Scientist: The target is Leucine-binding protein domain-containing protein, from Alphaproteobacteria: MHFRNVPASPSGKIAVLSSNDDFGRDNIKGLKDGLGDAAGNIVAEVTYETSAPTIDSELVKLKFSGAGIFVNFASAKFAAQAIKKAAEIGWKPVHILHGNSQSISAVLKPAGLENARDIITAGYSKDPADAAWKDDPGLKRFSDFMARHMPGEDQDNSYVVYGYNAAQALVDVLKHCGDDLTRASVMRQAEALNGVHLDMLLPDIALTTSPSDHYPIERMQLQKFDGQNWVRFGSGVEGTLDKK

The starting nanobody, numbered sequentially rather than by an antibody scheme, is: QVQLVESGGGLVQAGGSLRLSCAASGRTFSTYSMGWFRQAPGKEREFVAAIYSVTGYTYYADSVKGRFTISRDNAKNTVYLQMNSLKPEDTAVYYCAAKGGGSGKITNPNGYYYWGQGTQVTVSS

Folding the sequences together gives this model.
Amino acid sequence: MHFRNVPASPSGKIAVLSSNDDFGRDNIKGLKDGLGDAAGNIVAEVTYETSAPTIDSELVKLKFSGAGIFVNFASAKFAAQAIKKAAEIGWKPVHILHGNSQSISAVLKPAGLENARDIITAGYSKDPADAAWKDDPGLKRFSDFMARHMPGEDQDNSYVVYGYNAAQALVDVLKHCGDDLTRASVMRQAEALNGVHLDMLLPDIALTTSPSDHYPIERMQLQKFDGQNWVRFGSGVEGTLDKK
Amino acid sequence: QVQLVESGGGLVQAGGSLRLSCAASGRTFSTYSMGWFRQAPGKEREFVAAIYSVTGYTYYADSVKGRFTISRDNAKNTVYLQMNSLKPEDTAVYYCAAKGGGSGKITNPNGYYYWGQGTQVTVSS
Repeated sequence: MHFRNVPASPSGKIAVLSSNDDFGRDNIKGLKDGLGDAAGNIVAEVTYETSAPTIDSELVKLKFSGAGIFVNFASAKFAAQAIKKAAEIGWKPVHILHGNSQSISAVLKPAGLENARDIITAGYSKDPADAAWKDDPGLKRFSDFMARHMPGEDQDNSYVVYGYNAAQALVDVLKHCGDDLTRASVMRQAEALNGVHLDMLLPDIALTTSPSDHYPIERMQLQKFDGQNWVRFGSGVEGTLDKK
Repeated sequence: QVQLVESGGGLVQAGGSLRLSCAASGRTFSTYSMGWFRQAPGKEREFVAAIYSVTGYTYYADSVKGRFTISRDNAKNTVYLQMNSLKPEDTAVYYCAAKGGGSGKITNPNGYYYWGQGTQVTVSS
């Protein structure tokens, strides 16, 4: 997933952390494409090796770049380290975290919830560890499903949410096929999703496809961490990069 | 950071009851799923019960299901373990733990990174 629209001002200096691999290079490319002419505001691009024991020196370099905006493309383990280290060295940029590393349980708790305060991310799924959803019917159905079919499994794990949403989308496609379960019928229905809501998608996010547009989620929701919960803000960020 | 202190352990005859308490310090107690573990002399630490932070769903080891009840009071920053119909086999040091980050089963102690000092429960015949 590319971070398609950065909400931070293009006039600010930007420092970027990413892995030294194809995932990191894709994220940097997506950022530069989204910034357009403002890509010149990137004053530091620091990479880490996924084999490294820590990224402490990388965070020191990023701080001393003079950037007021930190774009964190690190994966879960290193994202948690980066958040913790930024707090330890007193670096308080506008911190923009890649959506793949937004898990409260996997990233923010290990980093320290207080250290993650004010981090901004863009996402499309509910975090089951976020108490903001405690009375949400979608979360209740997800949690009941986990308890019935996967007892003792970690219900706080946001990666399981991806599988649940994907399975729910597949069921929707198959229901629209009716008796015609050919490959062609399945593909036709998968290409014709029209505002399909899923239990663990954020409320304003729905799946939409067409024969010419196979990207079912075209909007992400901006969220800011308040020390306990992701607080949604803004009207959403559209992802149009691959529609050409 | 969370600090956890257990209380309510002691000596009890088989068939009796005890209620363990785990007092937590820290402003984020309500965000943590909580577990009880126990360790008998010469044995590995084993899972007893857990309560999820968001849904309040509970899960029990088979050996205690129907006899033990976990509950929490977020206003008092406290988790409880009500132990009924106690058996000599329940004799152990009981530990309260707060679930940390990462994926995995709630029964896995490696997923818990804040631990209490433990409280002794002894069940005599």

Colleague: All structures and binding outcomes here are computed predictions, so experiments might show something different.

Scientist: If the first trial makes Y52R, K105R and Y113E in the binder, what outcome do you anticipate?

Colleague: A predicted decline. These replacements add charge to CDR2 and CDR3, but neither the variant nor the start has a reliable placement on the target, so contacts cannot explain it. The start remains the incumbent.

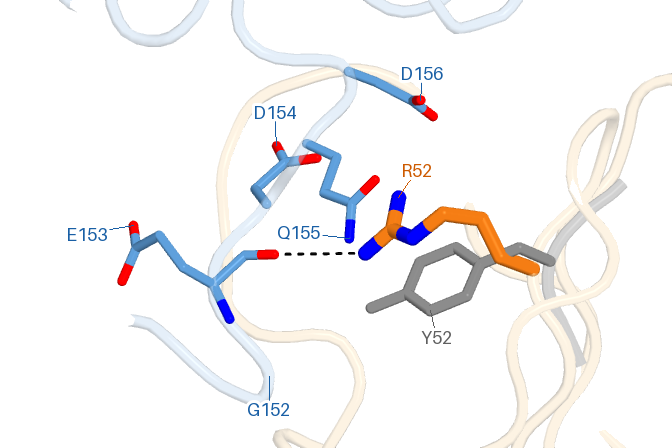
Y52R near target Gly152 to Asp156, with the old side chain gray, the new one orange and target residues blue. In every panel, a dashed line is a polar contact in that particular model; the discussion ignores those that don't recur across predictions.

Scientist: Tell me what I106L does to affinity.

Colleague: It raises predicted affinity greatly, and this becomes the incumbent. The binder now adopts a credible pose, with CDR3's Leu106 lying against target Gly152 and their backbones hydrogen-bonded. Leucine branches farther from the backbone than isoleucine, which may ease that close approach.

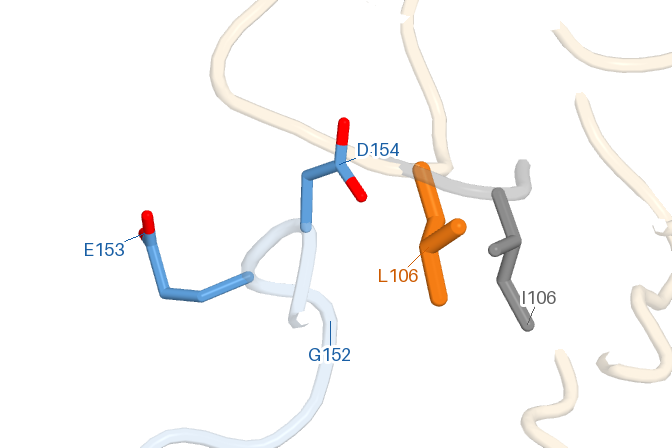
I106L beside target Gly152, Glu153 and Asp154.

Scientist: With Y32F, G100S and G101S, is the binder stronger or weaker?

Colleague: Much weaker, as modelled. In the incumbent, CDR1's Tyr32 rests against target Lys109, and both CDR3 glycines graze target Ser105. The variant has no dependable pose, and this trial cannot single out a cause.

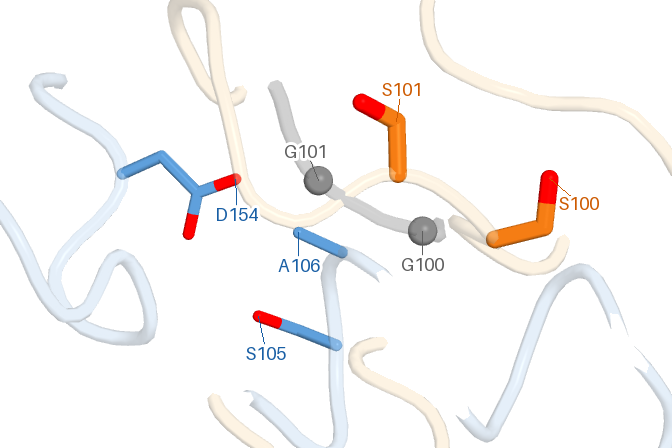
G100S and G101S with target Ser105, Ala106 and Asp154.

Scientist: Is T31D enhancing, neutral or detrimental?

Colleague: Strongly detrimental to predicted affinity. CDR1's Thr31 hydrogen-bonds through its backbone to target Lys109 and sits against target Leu113. With aspartate, the placement becomes uncertain, perhaps because a carboxylate is costly to shield from water beside leucine.

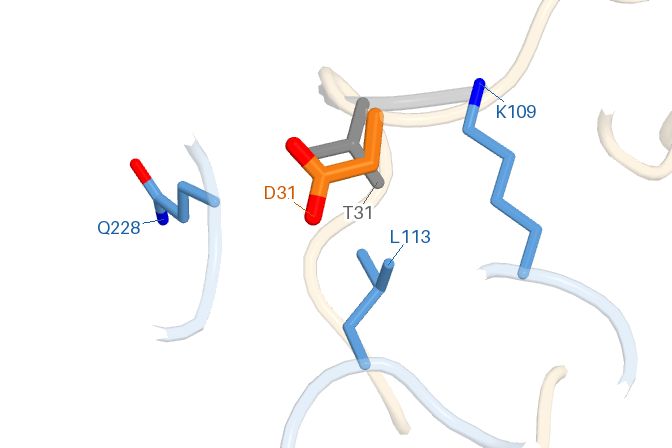
T31D overlaid on the incumbent's pose, with target Lys109, Leu113 and Gln228.

Scientist: Is binding gained or reduced with Y57F?

Colleague: Sharply reduced, in the prediction. CDR2's Tyr57 lies against target Ala147 and Gln155. Phenylalanine keeps the ring, yet no clear pose survives. That suggests the hydroxyl matters, though these packing contacts don't show why.

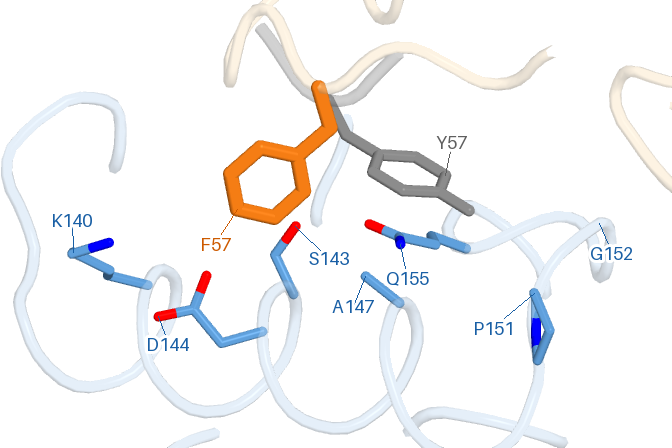
Y57F overlaid on the incumbent's pose, with target Ala147, Gly152 and Gln155.

Scientist: What do you anticipate from just G100S and G101S?

Colleague: A large predicted decline. Both serines still graze target Ser105. Binder Ser100 also brushes target Ala106 and Pro110, and binder Ser101 brushes target Asp154. Such faint contacts explain little; the loop may need glycine's flexibility at one or both positions.

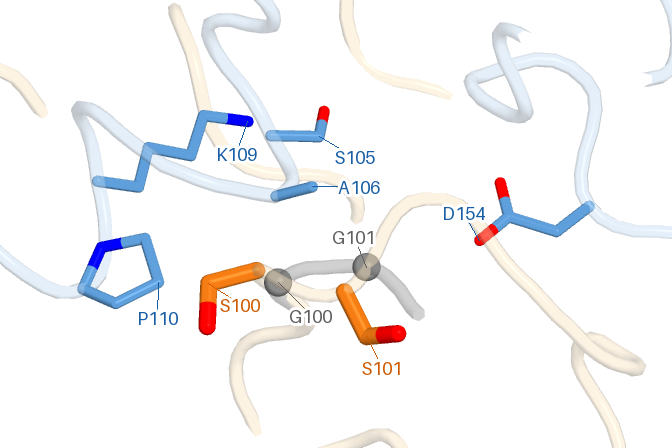
G100S and G101S among target Ser105, Ala106, Pro110 and Asp154.

Scientist: What does G102K do to affinity?

Colleague: It lowers computed affinity greatly. CDR3's Gly102 lightly touches target Ala106 and Asp154, while the lysine variant has no convincing placement. Despite the nearby acid, a long, positive side chain may not fit this bend.

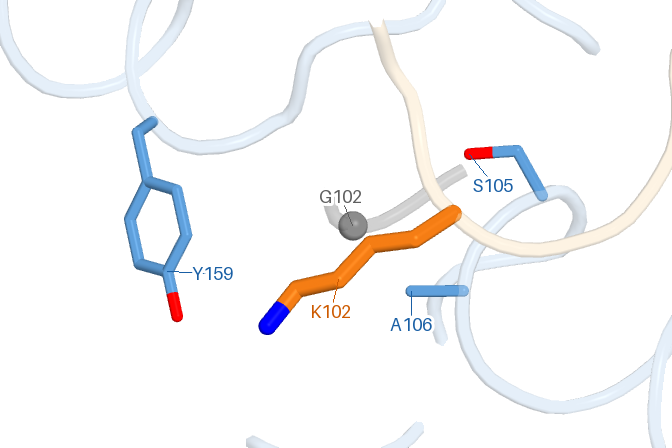
G102K near target Ser105, Ala106 and Tyr159.

Scientist: Do Y59N and G102Y make a stronger or weaker binder?

Colleague: A far weaker one is predicted, with no settled pose. CDR2's Tyr59 covers target Pro151 and Gly152, and asparagine lacks its broad ring. Losing that surface could hurt, as could crowding at binder position 102.

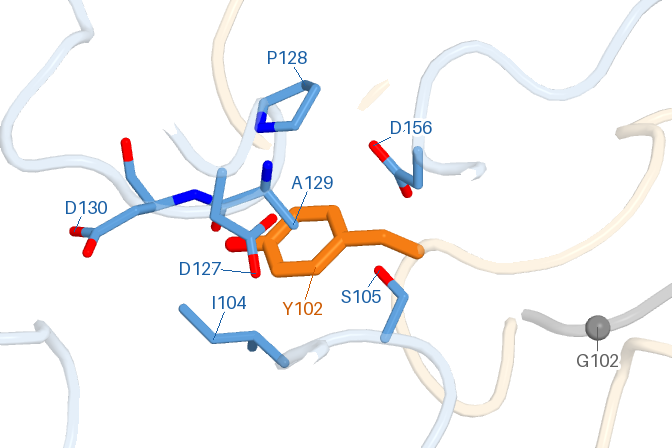
G102Y overlaid on the incumbent's pose, with target Ser105, Pro128, Ala129 and Asp156.

Scientist: How do you classify S33N, K99R and G100S together?

Colleague: Highly detrimental to modelled binding. Binder Ser33 has no consistent contact, whereas Asn33 hydrogen-bonds to target Asp156. Binder Arg99 keeps lysine's salt bridge to target Asp154 but loses the packing there, and position 100 still grazes target Ser105. The pose shifts, so the new hydrogen bond may come at the expense of overall fit.

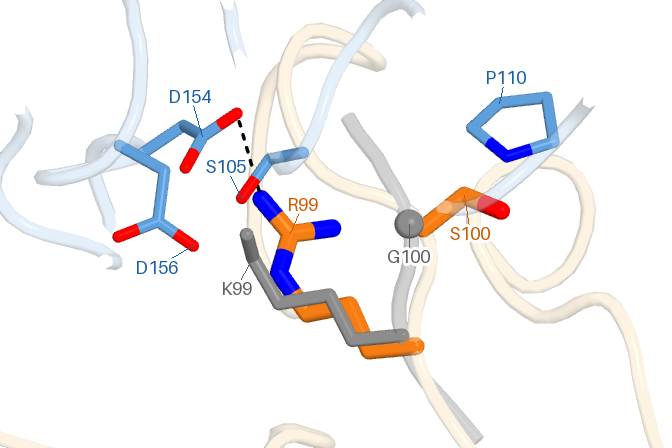
K99R and G100S with target Ser105, Pro110, Asp154 and Asp156.

Scientist: Is binding gained or reduced with G100F, G101V and L106I?

Colleague: Predicted binding is greatly reduced, and the pose is unresolved. Bulky groups replace the glycines by target Ser105, and the leucine against target Gly152 reverts. Given the starting design's behavior, that reversion alone might suffice.

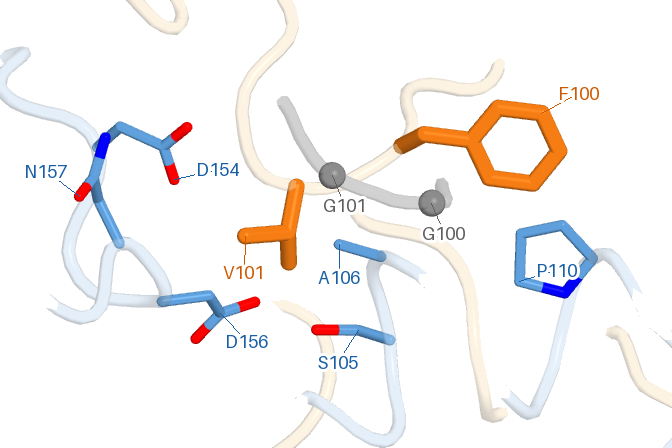
G100F and G101V near target Ser105, Ala106, Pro110 and Asp154.

Scientist: What outcome do you expect from Y52H, G100S and Y113M?

Colleague: A predicted improvement, and all three join Leu106 in the incumbent. CDR2's His52 keeps tyrosine's packing against target Gln155 and Asp156, but hydrogen-bonds to Asp156 instead of the Gln155 backbone. A compact polar ring plausibly suits that acid. Binder Ser100 still skims target Ser105, and position 113 trades a faint touch on target Pro110 for one on Lys109.

Elsewhere, binder Tyr32 gains packing against target Leu113, and binder Gly104's backbone hydrogen-bonds to target Glu153. No replacement earns sole credit, but Ser100 is tolerable here, which casts suspicion on G101S in the earlier serine pair.

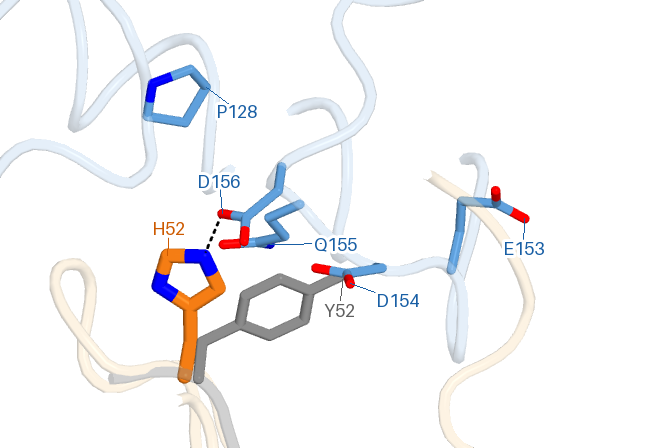
Y52H with target Pro128, Gln155 and Asp156.

Scientist: Tell me what G101R and L106I do to affinity.

Colleague: They lower expected affinity steeply, leaving no trustworthy pose. The incumbent's Leu106 now nestles along target Gly152, Glu153 and Asp154, while its Gly101 brushes target Ser105. Losing either the leucine's fit or the glycine's freedom could be responsible.

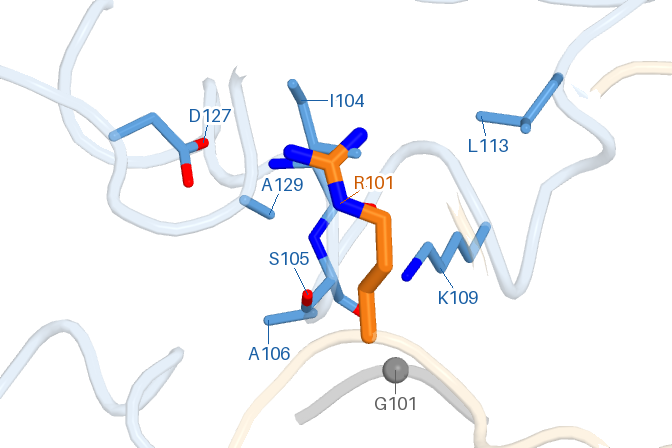
G101R overlaid on the incumbent's pose, with target Ile104, Ser105 and Lys109.

Scientist: With S33Y and G104K, stronger or weaker?

Colleague: Much weaker in the model, with uncertain placement. Binder Ser33 only grazes target Lys109, but binder Gly104 uses its backbone to hydrogen-bond with target Glu153 and the Asp154 backbone. Lysine may distort that arrangement despite its complementary charge, or tyrosine may crowd the interface.

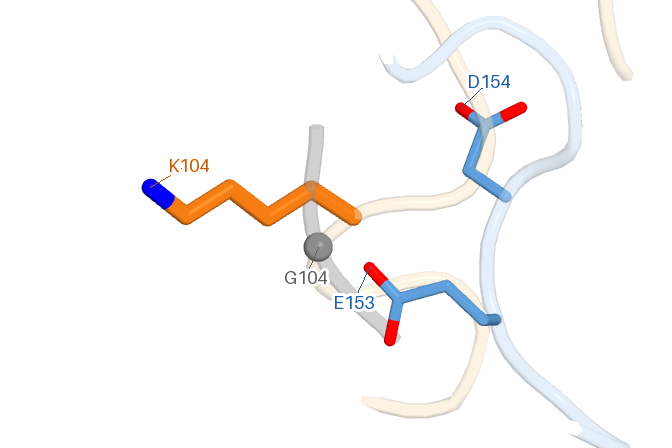
G104K overlaid on the incumbent's pose, with target Glu153 and Asp154.

Scientist: Are Y32L and S103D enhancing, neutral or detrimental?

Colleague: Severely detrimental, by prediction, and no firm pose emerges. The binder gives up an aromatic ring against target Lys109 and Leu113. Its Ser103, lightly touching target Glu153 and Asn157, becomes an acid that the glutamate might repel.

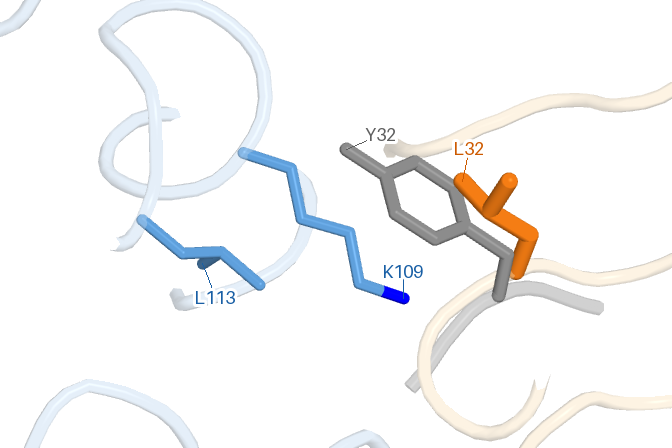
Y32L beside target Lys109 and Leu113.

Scientist: Is binding gained or reduced with Y32P and Y59D?

Colleague: Computed binding falls a long way, and the binder cannot be placed reliably. It loses one ring against target Lys109 and Leu113 and another against target Pro151 and Gly152. Proline may also bend CDR1, and aspartate seems ill suited to covering a proline.

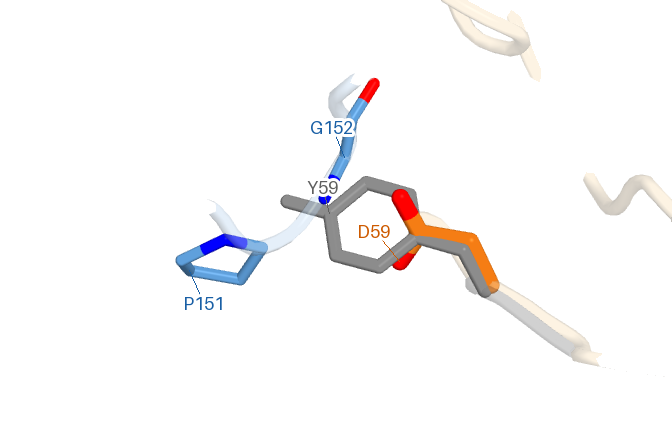
Y59D overlaid on the incumbent's pose, with target Pro151 and Gly152.

Scientist: What do you anticipate from Y32F and K99R?

Colleague: A predicted improvement, and both enter the incumbent. Binder Phe32 retains the packing against target Lys109 and Leu113, and binder Arg99 retains both packing and salt bridge with target Asp154. Binder Ser100 gains a backbone hydrogen bond to target Ser105, while binder Thr31 and Leu106 lose packing against target Gln228 and Glu153, respectively.

These contacts don't clearly explain the gain. Each replacement also appears in an earlier losing trial, so its companions or the surrounding sequence probably matter.

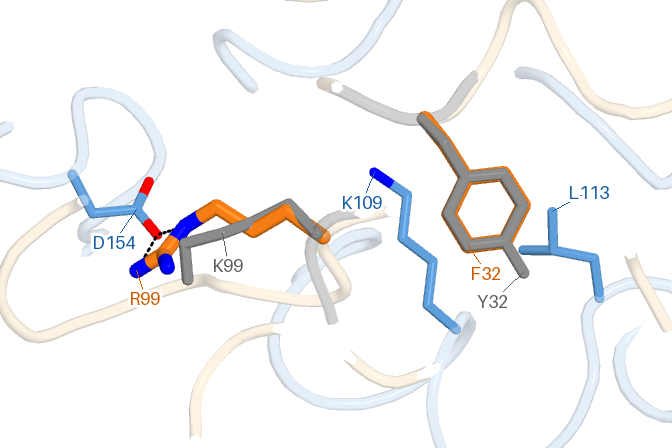
Y32F and K99R with target Lys109, Leu113 and Asp154.

Scientist: Which design is best overall?

Colleague: The one carrying Y32F, Y52H, K99R, G100S, I106L and Y113M, with a confidently modelled interface and far better predicted binding than the start.

Its sequence is: QVQLVESGGGLVQAGGSLRLSCAASGRTFSTFSMGWFRQAPGKEREFVAAIHSVTGYTYYADSVKGRFTISRDNAKNTVYLQMNSLKPEDTAVYYCAARSGGSGKLTNPNGYMYWGQGTQVTVSS

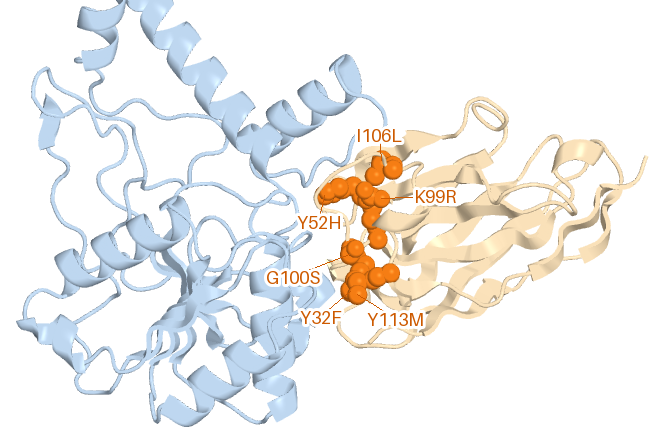
The final complex, with the target pale blue, the binder pale orange and side chains differing from the start as orange spheres.

Scientist: What does this target want from a binder?

Colleague: The predictions favor a CDR3 whose backbone follows target Gly152 to Asp154. Binder residues 102 to 104 hydrogen-bond to that aspartate, while Leu106, the only improvement isolated by a trial, fits against target Gly152. Positive side chains at binder positions 99 and 105 pair with target Asp154 and Glu153, respectively.

Around that core, they favor binder Thr31 and an aromatic residue at 32 against target Lys109 and Leu113, and a hydrogen-bonding ring at binder position 52 by target Asp156. Binder Tyr59 covers target Pro151 and Gly152. Binder Tyr57 hydrogen-bonds to the target's Gly152 backbone in the final design, a possible reason to keep its hydroxyl.

They disfavor isoleucine at binder position 106, aspartate at 31, phenylalanine at 57 and lysine at 102. Every variant replacing binder Gly101, Gly102 or Gly104 also fares much worse, though mostly alongside other replacements, so those positions seem best left small and flexible.